Designing a helical minibinder for an ABM domain protein

This site on an ABM domain-containing protein from an unclassified Halodesulfovibrio poses a mixed chemical problem. Oily side chains on its helices and strands lie among charged ones, and the strands also offer polar backbone. A binder has to cover the oily surface without stranding polar groups. All structures and binding effects here are computed, not measured.

Target sequence: MEIRIIADIVATAGFEEELKTQLLDLADKSQSEAGCKTYTVHSDTTSPSRFFIYEIWENNDCLEKHENSPHFKHFIKSSEDTLSEIQVHLINALVE

Starting binder: MTLEEIIRLIRGKKSKSPSALFLAMGDIWEIVKEYPDFSEEDKIEIRSVYYQEANELAKELKKQ

In silico complex, binder last:
């Protein structure tokens, strides 16, 4: 069963470019993982500190492997000081 | 170990940063591997509960 995620992420004030770079590196590595169907990063049009990631994974096992990957762990560690808010939503597609 | 016990472990997690909660998700999956009887549905429920608890804690950290 596909797993669909929206992550809503806010940079610590003054760290917007640093967090953006961290997110783009994470996305680049995540997009090449087995079972990653979609991994896109977006910036909010009015808030320069707010970003969104839209993800689709083939199944929970693929997403579990992503969460144990070196690039995921690196992002989590490197973002400890650049990220001020995160909300992660597990979502269903109502239309395909 | 039962699904309820995993959920209790999730709810007991504490962190100083919102992103560090998602590092611990990898640790949850290492524990789940020790119990091969969890279904795909159980794993999705574990994930859903984890996101819910992590989102709530992240809101608490923002308020401080």
């Amino acid at each position: 069963m596909e797993i669909r995620i929206i992550a809503d992420i806010v940079a610590t004030a003054g760290f917007e470019e640093e967090l953006k770079t961290q997110l783009l590196d994470l996305a680049d590595k995540s997009q090449s993982e087995a079972g990653c169907k979609t991994y896109t990063v977006h910036s909010d049009t009015t808030s320069p500190s707010r970003f969104f990631i839209y993800e689709i994974w083939e199944n929970n096992d693929c997403l579990e492997k992503h969460e144990n990957s070196p690039h995921f762990k690196h992002f989590i560690k490197s973002s400890e000081d650049t990220l001020s808010e995160i909300q992660v939503h597990l979502i269903n597609a109502l239309v395909e | 170990m039962t699904l309820e016990e995993i959920i209790r472990l999730i709810r007991g997690k504490k962190s100083k940063s919102p992103s560090a909660l998602f590092l611990a998700m990898g640790d949850i999956w290492e524990i789940v591997k020790e119990y091969p009887d969890f279904s795909e549905e159980d794993k999705i429920e574990i994930r859903s509960v984890y996101y819910q608890e992590a989102n709530e804690l992240a809101k608490e950290l923002k308020k401080q």

The binder meets the target with its second and third helices. Each candidate edits the reference, the best design so far, beginning with the starting binder.

1. Compared with the reference, does W29P improve binding? Prediction: No, binding declines. Binder W29, in helix 2, rests against target E64 and hydrogen-bonds to target E67. Proline keeps only the E64 contact. It also lacks a backbone NH, so it may disturb the helix.

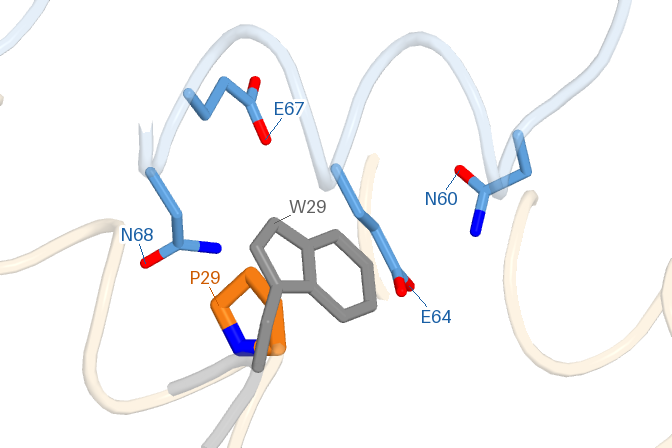
W29P near target E64 and E67, with the old side chain gray, the new one orange and target residues blue. The close-ups each come from a single predicted structure, whose polar contacts are dashed; some don't hold up in repeat predictions, and the text doesn't count them.

2. Is E40D/R47I bad news for binding? Prediction: Yes, binding suffers. In binder helix 3, R47 hydrogen-bonds to target N60, lies against L63 and L90, and forms a salt bridge with E67. Isoleucine makes no lasting contact. Binder D40, like E40, hydrogen-bonds with target N60, and binder K33 gains a salt bridge to target E64. Losing arginine is the likelier cause, though neither edit is tested alone.

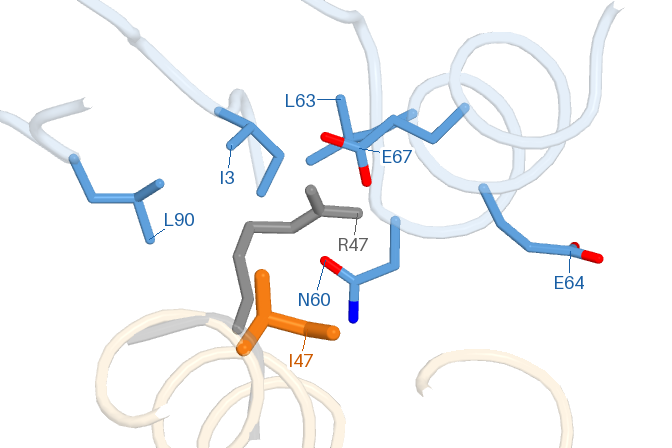
R47I near target N60, L63, E67 and L90.

3. Is the S19M variant a stronger binder? Prediction: Yes, stronger. Serine, in binder helix 2, hydrogen-bonds to target S79 and the I76 backbone and touches L83. Methionine trades those bonds for packing against target I76, L83 and I86, an oily patch that plausibly suits a longer side chain. Elsewhere, binder K33 pairs with target E64, binder E30 approaches that same acid, and binder W29 loses its bond to target E67. S19M is carried forward.

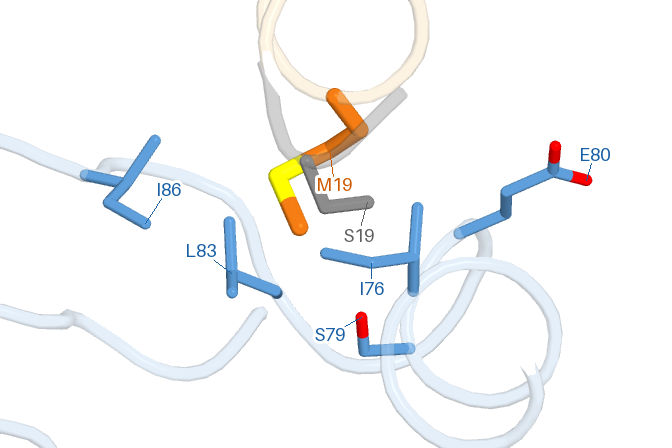
S19M near target I76, S79, L83 and I86.

4. Does W29P improve binding over this new reference? Prediction: No, binding declines sharply. Binder W29 now covers target N60 and E64, while proline reaches only E64. The salt bridge from binder K33 also disappears, suggesting that the disruption spreads along the helix.

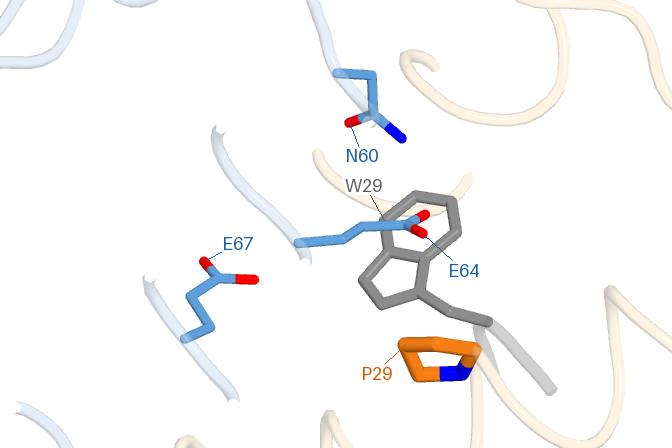
W29P near target N60, E64 and E67.

5. Does K33R hurt binding? Prediction: No, the effect is neutral. Arginine keeps the salt bridge that lysine makes from binder helix 2 to target E64, so either positive group seems to serve. Binder E30 no longer crowds that acid, but no benefit shows.

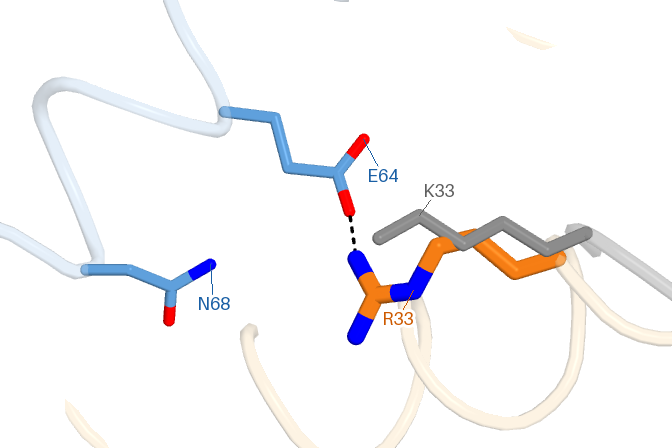
K33R near target E64 and N68.

6. Does P18M/Y50L make a stronger binder? Prediction: Yes, stronger. Neither original residue holds a steady target contact. Binder M18, in helix 2, only grazes target I76 and I86, and L50, in helix 3, stays out of contact. Their neighbors shift, however: binder M19 leaves target L83 and I86 for K73 and K77, and binder F22 leaves target I86 for F72. Helix 2 may be settling differently, but neither edit can be credited alone. Both join the reference.

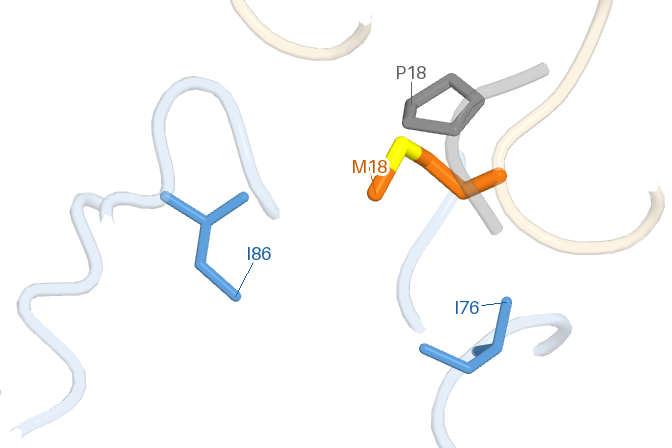
P18M near target I76 and I86, with the old binder overlaid on the new pose.

7. Is binding better with F22L than with the reference? Prediction: No, binding is on a par. Phenylalanine, in binder helix 2, sits against target F72 and I76. Leucine keeps F72 and exchanges I76 for E67 and K73. A nonpolar side chain apparently suffices without an aromatic ring.

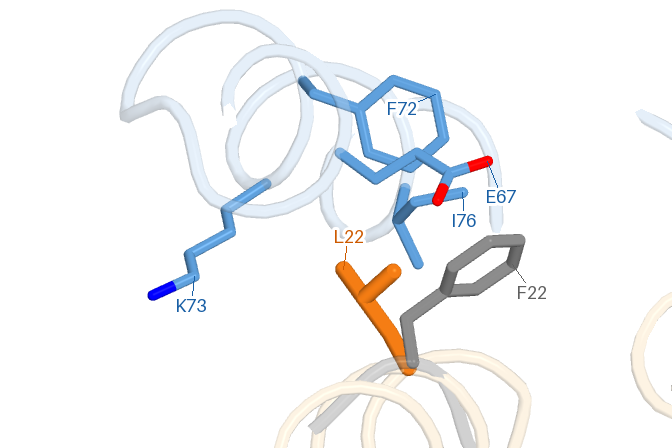
F22L near target E67, F72, K73 and I76.

8. Is F22L/I44Q bad news for binding? Prediction: No, it is neutral news. Binder L22 repeats its previous contacts. In helix 3, isoleucine touches target M1 and I3, whereas glutamine retains only M1. Since F22L alone changes little, position 44 seems to tolerate a polar residue.

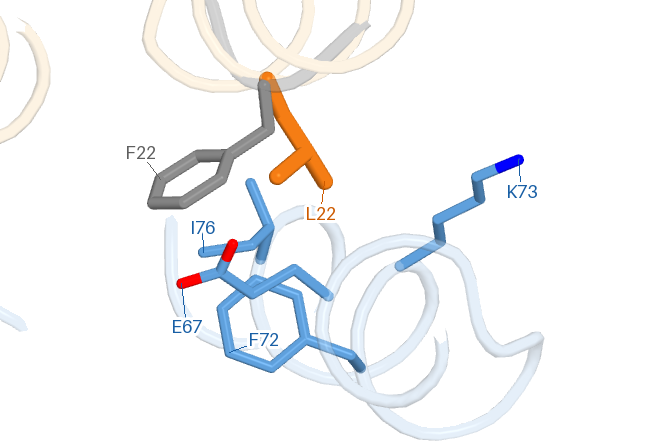
F22L, from the double edit, near target E67, F72, K73 and I76.

9. Is the A58S variant a stronger binder? Prediction: Yes, stronger. Alanine, in binder helix 3, only brushes target I86. Serine packs against it and hydrogen-bonds to its backbone, while binder N55 gains a backbone hydrogen bond with target Q87. The small hydroxyl probably helps fasten the helix to this strand. A58S is carried forward.

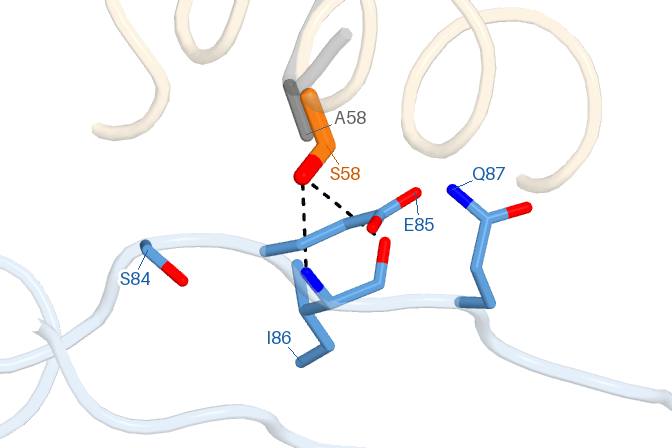
A58S near target E85, I86 and Q87.

10. Does M19K improve on the reference's binding? Prediction: No, binding is comparable. Binder M19 lies against target K73, I76 and K77, while lysine just skims I76. Binder K59 gains contact with target Q87, but the contacts do not clearly explain why the lost packing costs so little.

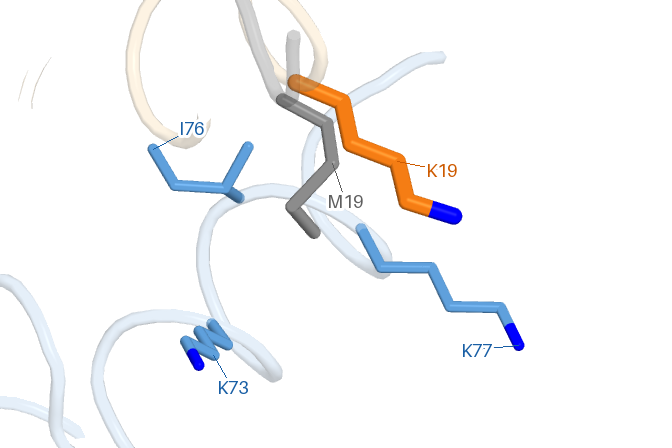
M19K near target K73, I76 and K77.

11. Does W29P hurt binding in the current reference? Prediction: Yes, binding suffers badly. Proline again keeps target E64 and loses N60. Along the same helix, binder M19 loses target K73 and binder F22 loses target F72, consistent with a displaced helix 2.

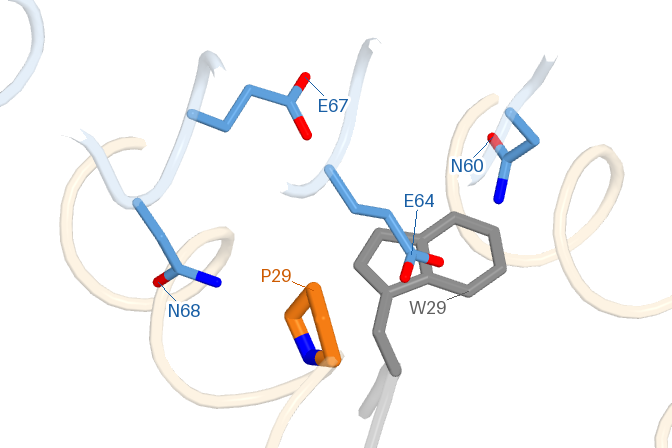
W29P near target N60, E64, E67 and N68.

12. Does F22Y make a stronger binder? Prediction: No, a weaker one. Tyrosine still meets target F72 and I76, but its hydroxyl gains no hydrogen bond to the target. Binder M19 also slips off target K73 and K77. Given that leucine is tolerated, the added polar tip may fit this oily spot poorly.

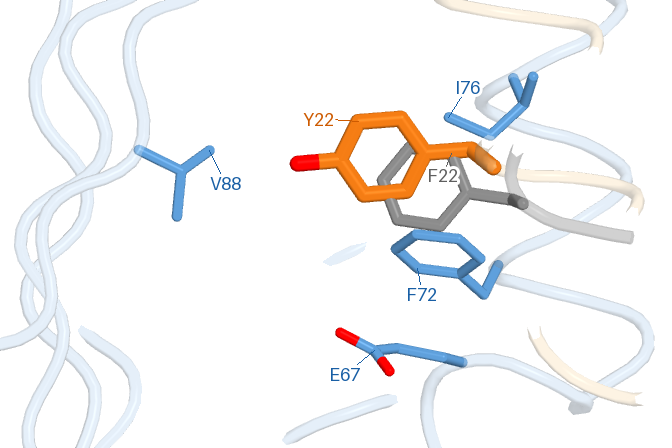
F22Y near target F72 and I76.

13. Compared with the reference, does L23Y improve binding? Prediction: No, binding is on a par. Leucine, in binder helix 2, has only glancing contact with target K73, and tyrosine packs against it. Leaning on a flexible lysine may simply be worth little.

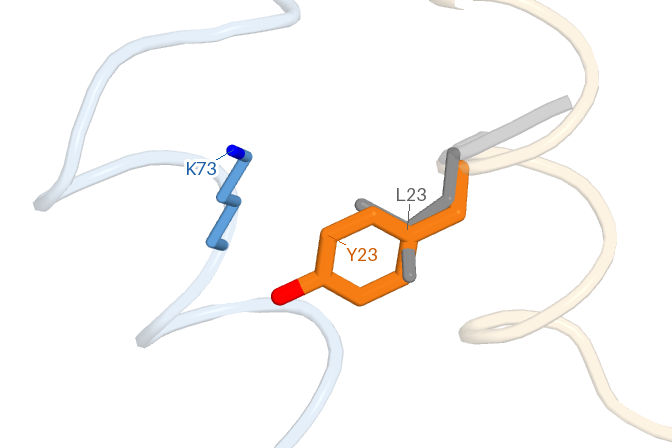
L23Y beside target K73.

14. Is K43L bad news for binding? Prediction: No, the effect is neutral. Lysine, in binder helix 3, hardly reaches target N60. Leucine makes fuller contact, but a polar amide presumably offers little reward to an oily partner.

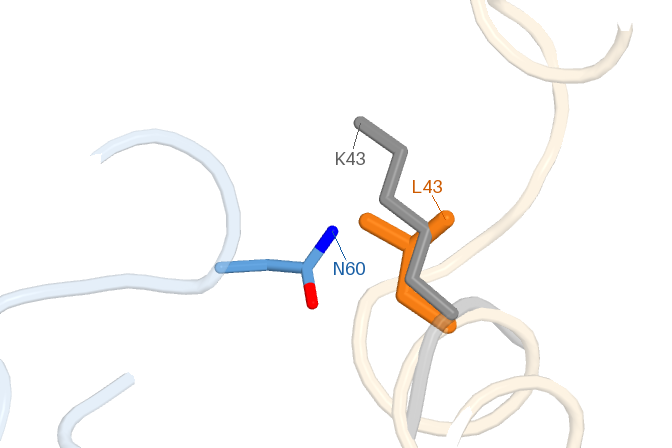
K43L beside target N60.

15. Is the W29R variant a stronger binder? Prediction: No, it is much weaker. Arginine touches target E64 and E67 and forms a salt bridge with E67. However, tryptophan's contact with target N60 is gone, as is the bridge from binder K33 to target E64. Arginine is comfortable in helices, so tryptophan's broad ring itself seems to matter.

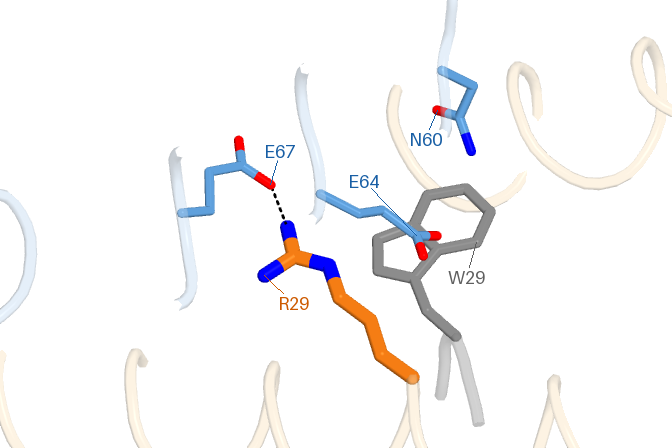
W29R near target N60, E64 and E67.

16. Is binding better with Y51D/S58M than with the reference? Prediction: No, binding falls steeply. Binder Y51, in helix 3, covers target I5, V88 and L90 and hydrogen-bonds to E67. Aspartate keeps only V88 and brings a charge to an oily surface. Binder M58 spreads across target L83 through I86 but gives up serine's hydrogen bond, and binder N55 loses its backbone bond with target Q87. Either edit, or both, could be responsible.

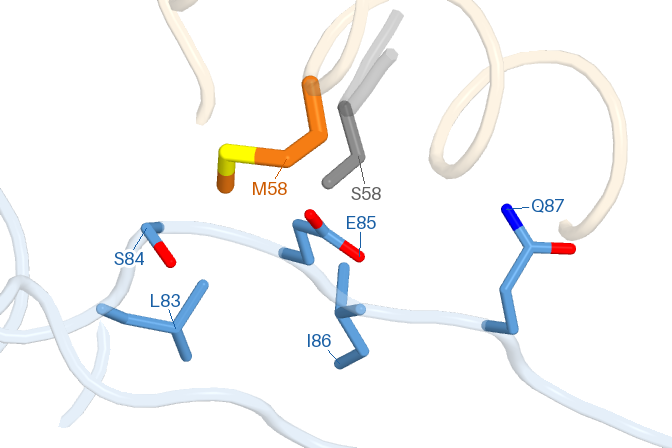
S58M near target L83, S84, E85, I86 and Q87.

The best design overall is candidate 9, which carries P18M/S19M/Y50L/A58S and is predicted to bind far better than the starting binder.

Final binder: MTLEEIIRLIRGKKSKSMMALFLAMGDIWEIVKEYPDFSEEDKIEIRSVLYQEANELSKELKKQ

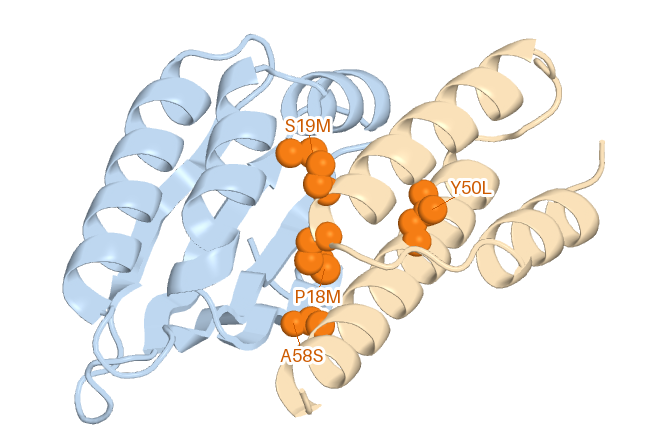
The final complex, with the target pale blue, the binder pale orange and side chains changed from the start as orange spheres.

What does this target want? On binder helix 2, the predictions favor tryptophan at 29 against target N60 and E64, and a positive charge at 33 to pair with E64. Position 22 suits phenylalanine or leucine against target F72. At 19, near target I76, methionine is preferred to serine, although lysine later does about as well.

On helix 3, they favor keeping R47 and Y51, which both cover oily target residues and bond to target E67, though each is only replaced alongside another edit. Serine at 58 is preferred for reaching the target I86 backbone. Binder N55 also bonds to that strand and binder K62 pairs with target E85, but neither is tested.

The predictions argue against proline or arginine at 29, tyrosine at 22, and the pairs E40D/R47I and Y51D/S58M. Extra packing at binder positions 23 and 43 brings no predicted gain.